Substitutions in a helical minibinder against a Polaromonas DUF4402 protein

The starting design is a 64-residue minibinder that lays two helices and their connecting loop against a DUF4402 domain-containing protein from Polaromonas sp. All the structures and binding effects described here are computational predictions, not measurements.

Target sequence: MKTLKLLFALACAAATASTGWAQALVANQPLAFGSFAPGVSSGTVTVSAAGVRNSGGGVFLVPSGSGSVASYTVSGTSSATYAITLPSNGVVVLTSGPNSMAVNNFASSPVGAGLIGGGGTQTLTVGATLSVGSNQATGSYSGSFNVTAEYN

Starting binder sequence: SDLPPLRKPDGATEEEYAVLLRVRRDYRRERRRARRRGEPPKMSEKEFKKYMEDLAEAFVKENQ

Here is the predicted structure of the unmutated complex.
């Protein structure tokens, strides 16, 4: 792939379901922070669990380079509850060669625990905040993170 | 000191050009703040010119 010099940050989600009953997570789309230009000051890009992308500080979003919220279909027994585990701060980084940006403040919808609906599924979304350094090196950044849904 | 004129690069979208202009304004603002504080700017003019060229090139290549 020809190197894109614009920052494009894609965090690929690795979802794990662990149950004593069969429960599956099927990934619908990855967490993506989209396209943006770093500036001379540090800043952030946040994708909320509702799928809203915002920037802070010295980061300039490219509107047409939209991101996405991570989305999963959780399947299981109707009316069953499950616990949601998200990555801790300091665990996830996106990389482009030797360069990295941290991903923190993971958040989900539903929060903490989910409830399988009458149709046997529930949509689980996951957002987070990407830290962009001052003069962050351009490139395509990628990485992985774990999400766990587990019967109580 | 003066930065080179910023024309819209051939092959960049209007949105990308607006982003380039915003980055340039942000740099000018940061330089003024640094001067008021008696500090060097976070990025020299030479480094910033190179950065802007790299960013413009990336936008053009992404659209091809």
């Amino acid at each position: 792939m020809k190197t894109l010099k614009l920052l494009f940050a894609l965090a690929c989600a690795a979802a794990t379901a662990s149950t004593g009953w069969a429960q599956a997570l099927v990934a619908n789309q990855p967490l993506a922070f989209g396209s943006f230009a770093p500036g001379v000051s540090s800043g952030t890009v946040t994708v909320s669990a509702a799928g809203v992308r915002n920037s802070g500080g010295g980061v300039f979003l490219v509107p047409s380079g939209s991101g996405s919220v991570a989305s999963y279909t959780v399947s299981g027994t109707s009316s069953a509850t499950y616990a949601i585990t998200l990555p801790s701060n300091g665990v996830v980084v996106l990389t482009s060669g030797p360069n990295s940006m941290a991903v923190n403040n993971f958040a989900s919808s539903p929060v903490g625990a989910g409830l399988i609906g009458g149709g046997g599924t529930q949509t689980l979304t996951v957002g987070a905040t990407l830290s962009v350094g001052s003069n962050q090196a351009t490139g395509s950044y990628s990485g992985s993170f774990n999400v766990t849904a587990e019967y109580n | 000191s003066d930065l080179p004129p910023l024309r819209k690069p051939d092959g960049a979208t209007e949105e990308e050009y607006a982003v380039l202009l915003r980055v340039r304004r942000d740099y000018r603002r940061e330089r003024r703040r640094a001067r008021r504080r008696g500090e060097p700017p976070k990025m020299s003019e030479k480094e910033f010119k190179k950065y802007m060229e790299d960013l413009a090139e990336a936008f053009v290549k992404e659209n091809q």

The binder's first helix runs over the target's Phe60, a strand residue, and the loop residues Val62, Pro63, Ser64 and Val40. The connecting loop reaches the target's Val40, Ser41 and Asn135, while the second helix covers its Ala37 and Pro38 and also meets Lys5, Leu6 and Val62.

The first mutant has histidine in place of Tyr51, a second-helix residue that rests on the target's Pro38 and hydrogen-bonds to its backbone. With histidine, the binder may well bind far more avidly. His51 keeps both interactions and adds packing and a hydrogen bond with the target's Asn135. Its compact ring has two nitrogens, which probably lets it serve both polar partners. This becomes the best design so far.

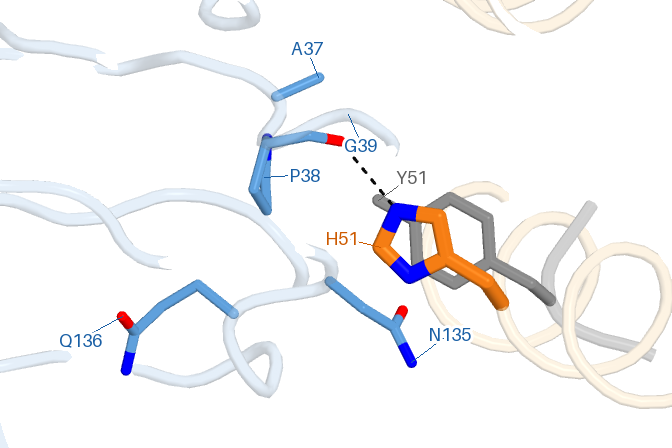
Histidine (orange) in place of Tyr51 (gray), with the target's Pro38, Asn135 and nearby residues in blue. Each close-up shows one of several predicted models, with close polar atoms joined by dashes; the discussion ignores those that don't recur across predictions.

Next is glutamate in place of Ala58, which lies further along that helix and now touches the target's Leu7. In the prediction, this mutant seems to bind less strongly than the best design so far. Glu58 only grazes the target's Leu6 and Thr138, so a small nonpolar contact appears to have been traded for a charge with no partner.

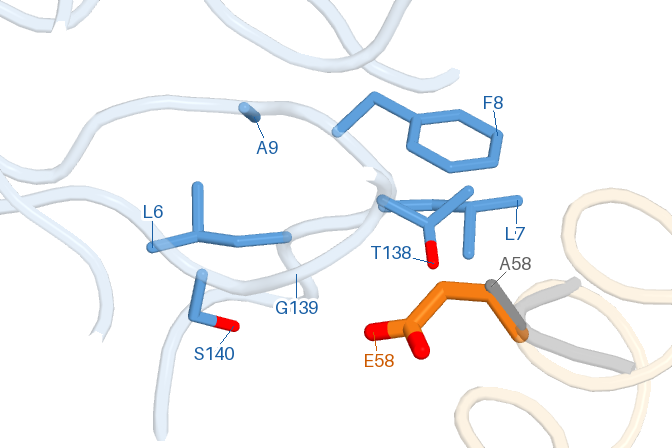
Glutamate in place of Ala58, near the target's Leu6, Leu7 and Thr138.

On the first helix, phenylalanine goes in place of Glu15, which lies against the target's Val62, Pro63 and Ser64 and hydrogen-bonds to both the side chain and backbone of Ser64. The substitution is predicted to render the binder less sticky. Phe15 touches only Pro63, and the binder shifts, losing some first-helix contacts and gaining others. The ring cannot make those hydrogen bonds, which likely hold this end in position.

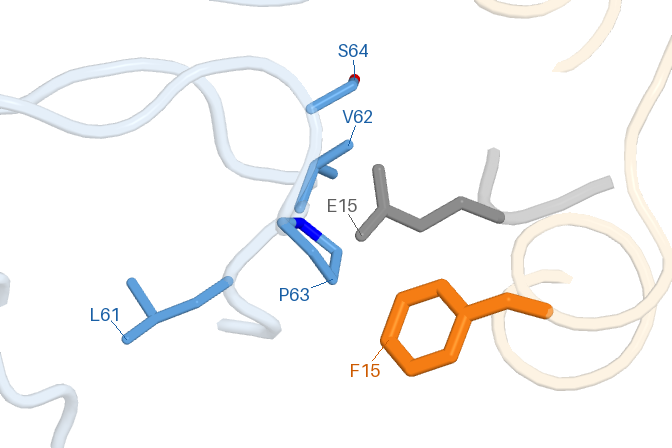
Phenylalanine in place of Glu15, beside the target's Pro63 and Ser64.

Another mutant puts leucine in place of Glu45, a second-helix residue with no lasting target contact. Its predicted affinity stands above that of the best design so far. Leu45 makes no lasting contact either, so the interface does not explain the gain, though an effect on the binder's own helix is possible. Leu45 is carried forward with His51.

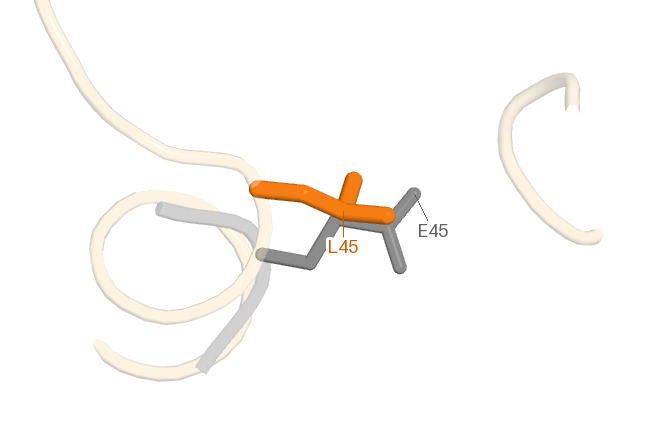
Leucine in place of Glu45, with no target residue close enough to draw.

Then comes glutamine in place of Glu16, on the first helix, where it just brushes the target's Val62. If the binder takes this on, its engagement is expected to be enhanced. Gln16 is equally peripheral, but elsewhere the binder's Glu62 gains a hydrogen bond to the target's Ser35, while Glu15 leaves the target's Val62. Removing a charge beside a nonpolar residue may help, though the effect could be indirect. The best design so far now carries Gln16, Leu45 and His51.

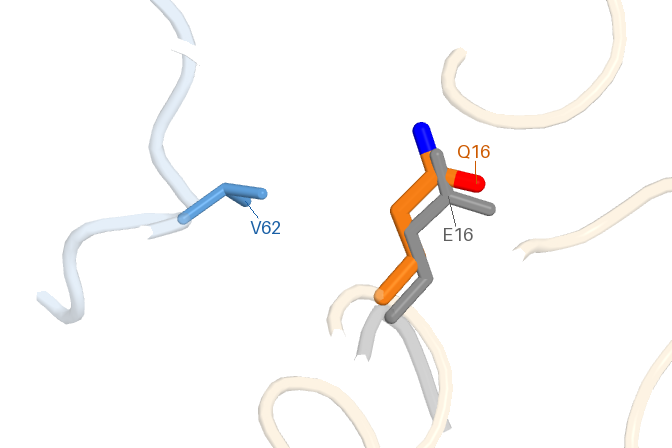
Glutamine in place of Glu16, near the target's Val62.

The next mutant carries isoleucine in place of Val23, which sits in the first helix against the target's Phe60. It is computed to underperform the best design so far by a wide margin. Ile23 reaches the target's Gly39 as well as Phe60, but the binder's Val19, Glu30 and Lys42 lose their contacts with the target's Val62, Val40 and Ser41, respectively. Even one extra carbon may be enough to lever the binder away.

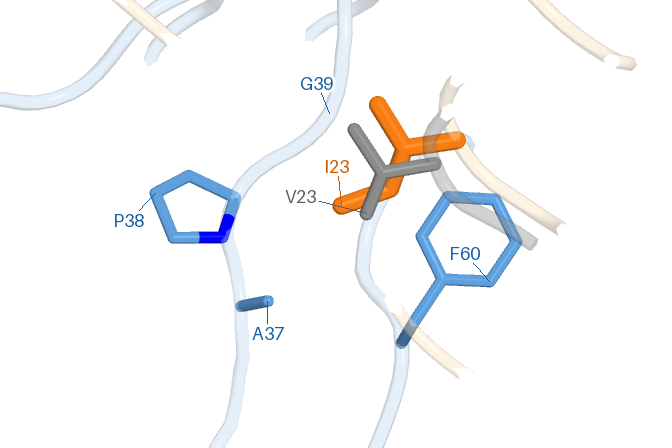
Isoleucine in place of Val23, by the target's Gly39 and Phe60.

One turn earlier, alanine goes in place of Val19, which leans on the target's Val62. The model suggests the binder may well bind just as before. Ala19 only skims the target's Ala37, Phe60, Leu61 and Val62, while the binder's Gln16 settles onto Val62 and its Phe59 onto Ala37, perhaps making up the difference. With no gain, valine stays.

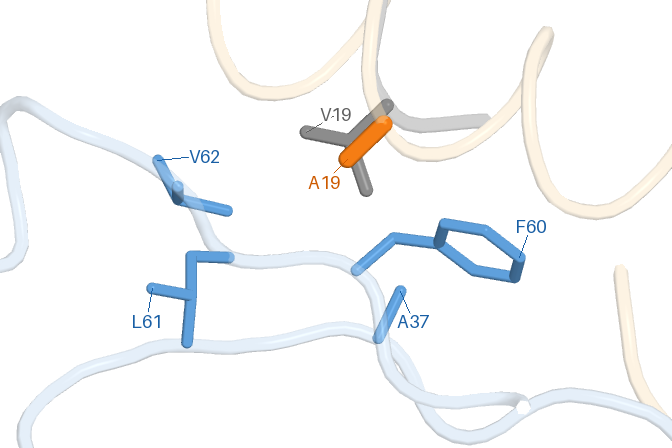
Alanine in place of Val19, near the target's Ala37, Phe60, Leu61 and Val62.

Back at the contact with the target's Phe60, a mutant has serine in place of Val23. It seems, by computation, to bind much less strongly than the best design so far. Ser23 still touches Phe60, but His51 no longer packs against the target's Asn135. A small hydroxyl side chain is probably a poor partner for the aromatic ring. Together with the isoleucine result, this suggests a site needing a nonpolar group of closely matched size.

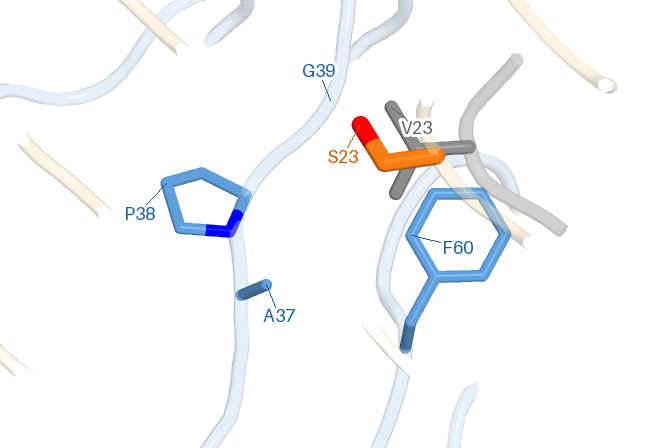
Serine in place of Val23, by the target's Phe60.

Phenylalanine in place of Glu15 comes up again, now with Gln16 and Leu45 present, and the glutamate still touching the target's Pro63 and hydrogen-bonding to Ser64. The substitution renders the modelled binder far less sticky. No reliable binding arrangement emerges, so there are no new contacts to read. Both attempts point to the Ser64 hydrogen bonds as an anchor.

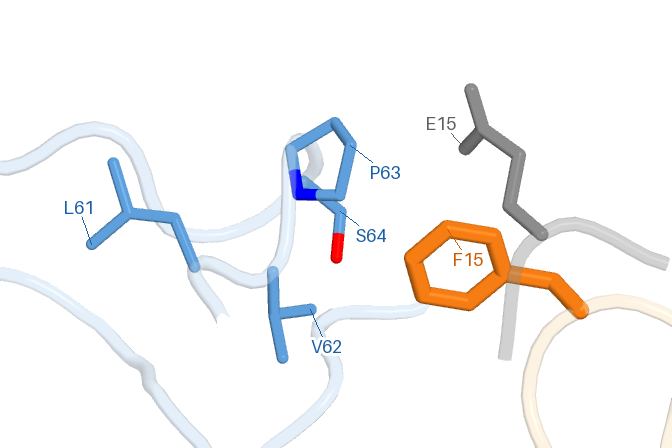
Phenylalanine in place of Glu15, with the target's Leu61 through Ser64.

On the second helix, glycine goes in place of Phe48, whose ring meets the target's Val40. Predicted affinity stands level with that of the best design so far. Gly48 has no persistent target contact, but the binder's Lys42 now lies against Val40 and its Asp26 hydrogen-bonds to that residue's backbone. These neighbors may compensate for the missing ring. The substitution is not kept.

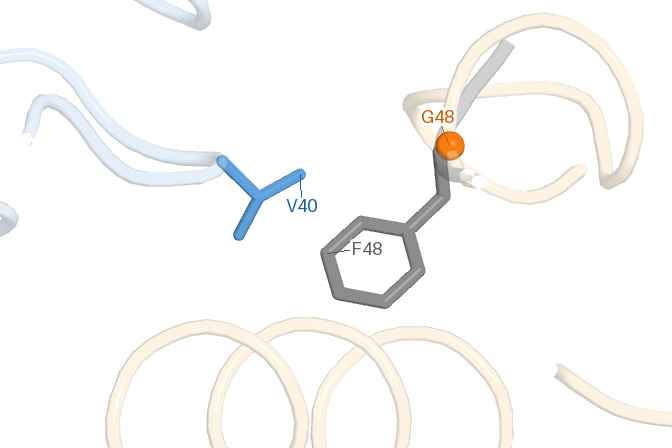
Glycine in place of Phe48, near the target's Val40.

Another mutant has phenylalanine in place of Val19, the first-helix partner of the target's Val62. With it, engagement is expected to be severely impaired. Phe19 lies on the target's Gly58, Val59 and Phe60 instead, the binder is displaced, and Glu15 loses Pro63 and its hydrogen bonds to Ser64 on the target. The ring is apparently too bulky for the original seat.

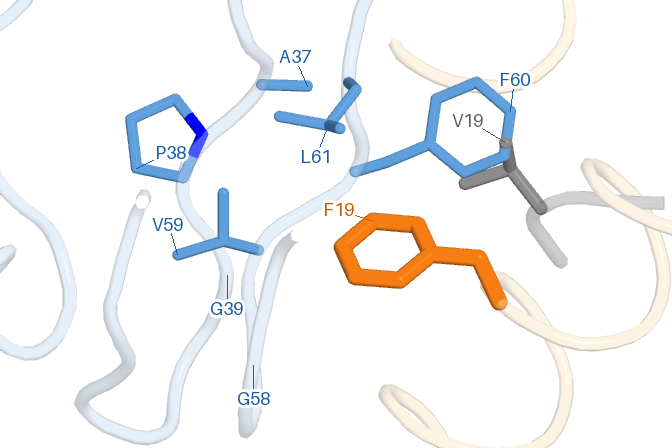
Phenylalanine in place of Val19, with the target's Gly58, Val59 and Phe60.

Near the binder's C-terminus, asparagine goes in place of Glu62, which rests against the target's Lys5 and hydrogen-bonds to Ser35. This mutant is predicted to underperform the best design so far. Asn62 contacts the target's Phe8 instead, and the binder's Leu55 loses touch with the target's Thr138. The shorter, neutral side chain probably cannot reach Ser35 and offers no charge to complement the lysine.

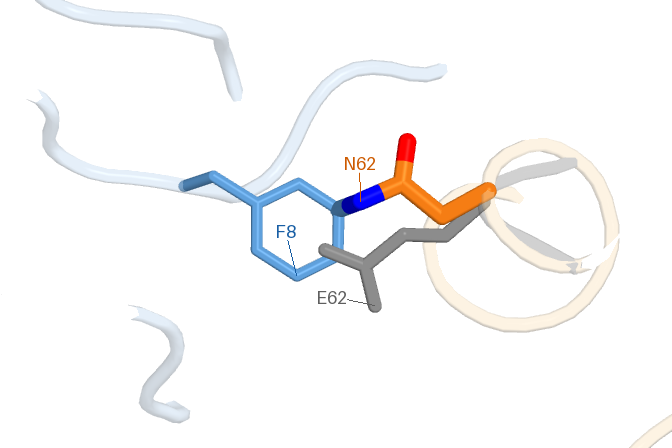
Asparagine in place of Glu62, near the target's Phe8, with the old binder laid onto the new pose.

Next is leucine in place of His51, which packs and hydrogen-bonds with both Pro38 and Asn135 of the target. With leucine, the binder may well bind far less avidly, as the modelling finds no convincing way to seat it. Tyrosine and histidine can each donate a hydrogen bond to the Pro38 backbone and offer a flat ring. Leucine does neither, which plausibly accounts for the drop.

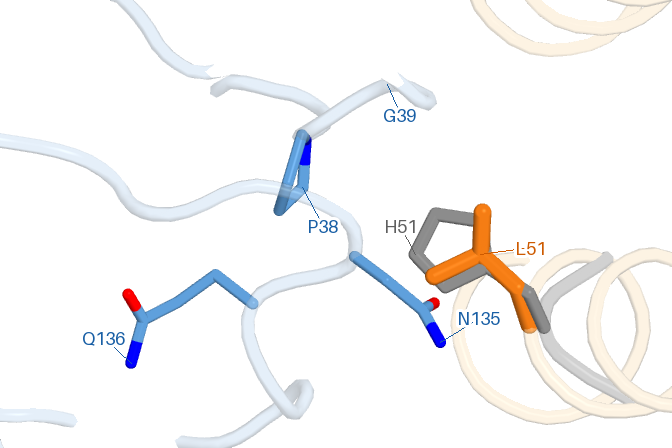
Leucine in place of His51, laid onto the earlier design's pose beside the target's Pro38 and Asn135.

In the first helix, arginine goes in place of Glu30, which touches the target's Val40. The modelled mutant seems to bind less strongly than the best design so far. Arg30 keeps that contact and hydrogen-bonds to the target's Ser41, but the binder's Lys42 loses its own bond to that serine. The two positive side chains may be competing for one partner.

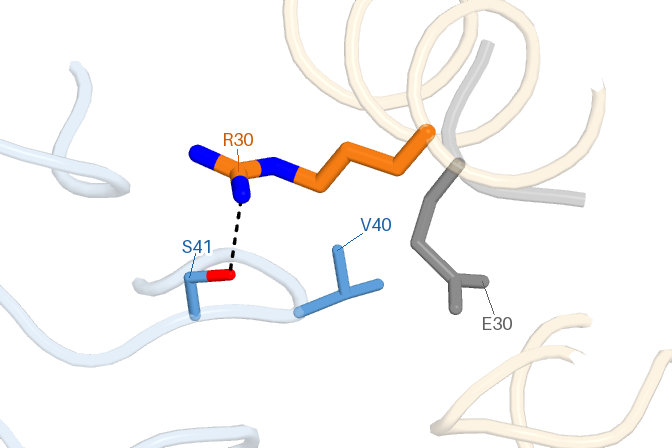
Arginine in place of Glu30, by the target's Val40 and Ser41.

The following mutant has glutamate in place of Leu55, a second-helix residue nestled against the target's Ala37 and Thr138. This is computed to make the binder much less sticky, and no dependable complex is obtained. A likely reason is the cost of burying a carboxylate where leucine supplied nonpolar packing.

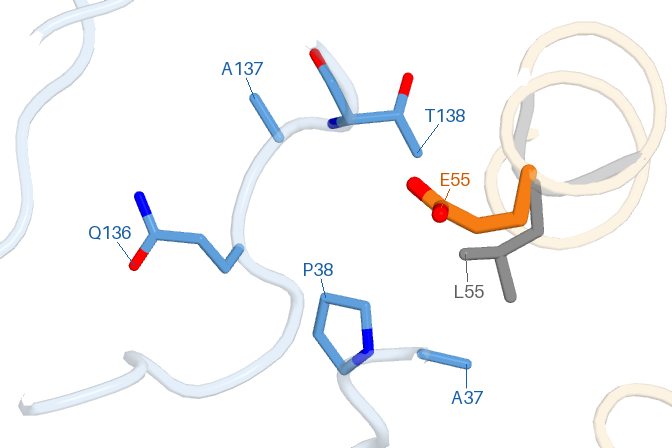
Glutamate in place of Leu55, laid onto the earlier design's pose near the target's Ala37 and Thr138.

Then leucine goes in place of Val19, again at the contact with the target's Val62. Predicted affinity stands far below that of the best design so far. Leu19 touches more of the target, adding Ala37 and Phe60, yet Glu15 stops packing on the target's Ser64 and the binder's Glu62 loses its bond to Ser35. Since alanine is tolerated and both larger residues are not, space here looks tight.

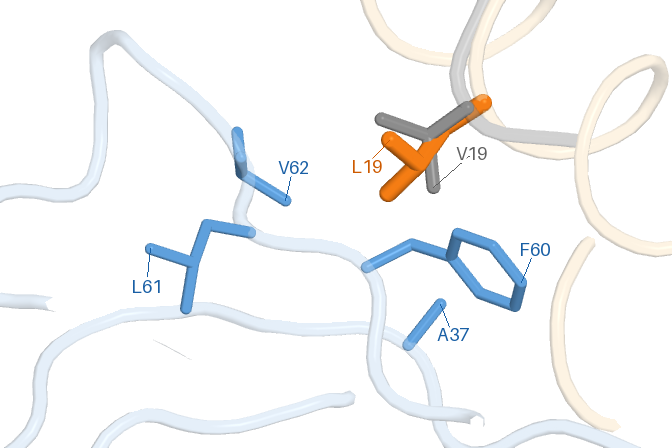
Leucine in place of Val19, among the target's Ala37, Phe60 and Val62.

Another mutant puts phenylalanine in place of Tyr27, a first-helix residue lying on the target's Val40. If the binder takes this on, its engagement is expected to be preserved. Phe27 makes the same contact, suggesting that the hydroxyl contributes little. Tyrosine is retained.

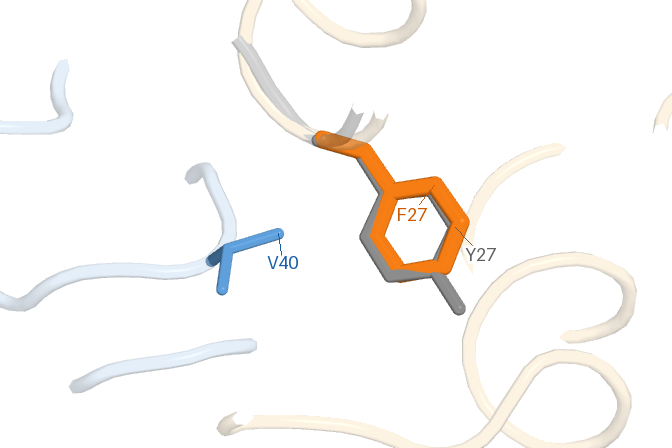
Phenylalanine in place of Tyr27, against the target's Val40.

Next door, serine goes in place of Asp26, which sits against the target's Phe60. This mutant underperforms the best design so far in predicted binding. Ser26 still touches Phe60, and the binder even gains contacts elsewhere, so the contacts give no clear explanation. Aspartate stays.

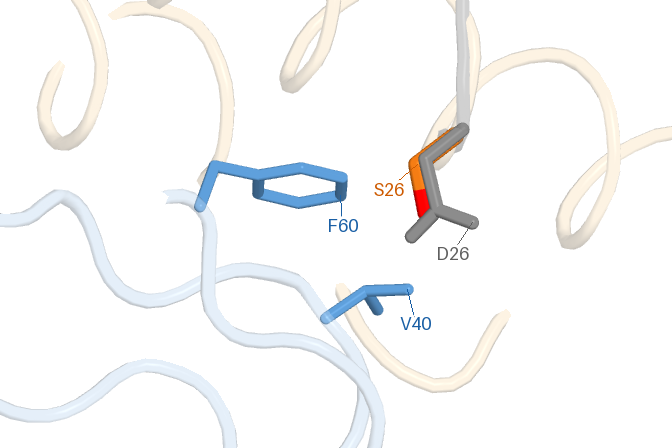
Serine in place of Asp26, near the target's Val40 and Phe60.

The best design overall has histidine in place of Tyr51, leucine in place of Glu45 and glutamine in place of Glu16. It is predicted to bind far better than the starting design, with a confidently modelled interface, and the histidine supplies the largest step.

Final binder sequence: SDLPPLRKPDGATEEQYAVLLRVRRDYRRERRRARRRGEPPKMSLKEFKKHMEDLAEAFVKENQ

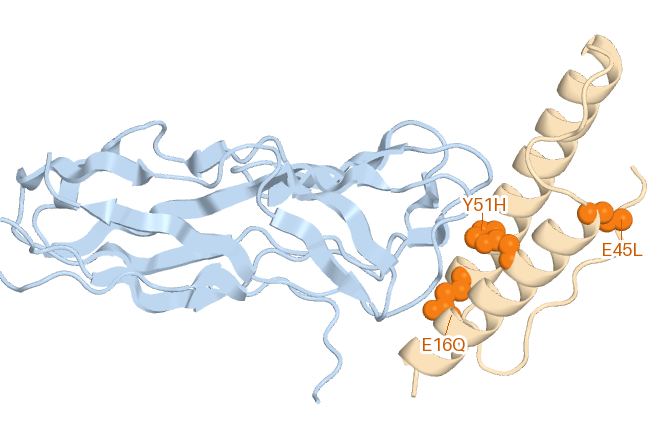
The final complex, with the target in pale blue, the binder in pale orange and the substituted side chains as orange spheres.

For this target, the predictions favor a snug nonpolar center held by well-placed hydrogen bonds. On the binder, those bonds come from His51 to the target's Pro38 backbone and Asn135, from Glu15 to Ser64, and from Glu62 to Ser35. The center calls for valine at binder position 23 against the target's Phe60, a residue no larger than valine at 19 against its Val62, and a nonpolar side chain such as leucine at 55 over its Ala37 and Thr138. The models also prefer Gln16, Leu45 and Asp26 on the binder, for less obvious reasons, and are more forgiving at 27 and 48, beside the target's Val40. They argue against extra bulk at 19 or 23, serine at 23, negative charge at 55 or 58, arginine at 30 competing with Lys42, and nonpolar replacements for the hydrogen-bonding residues at 15 and 51.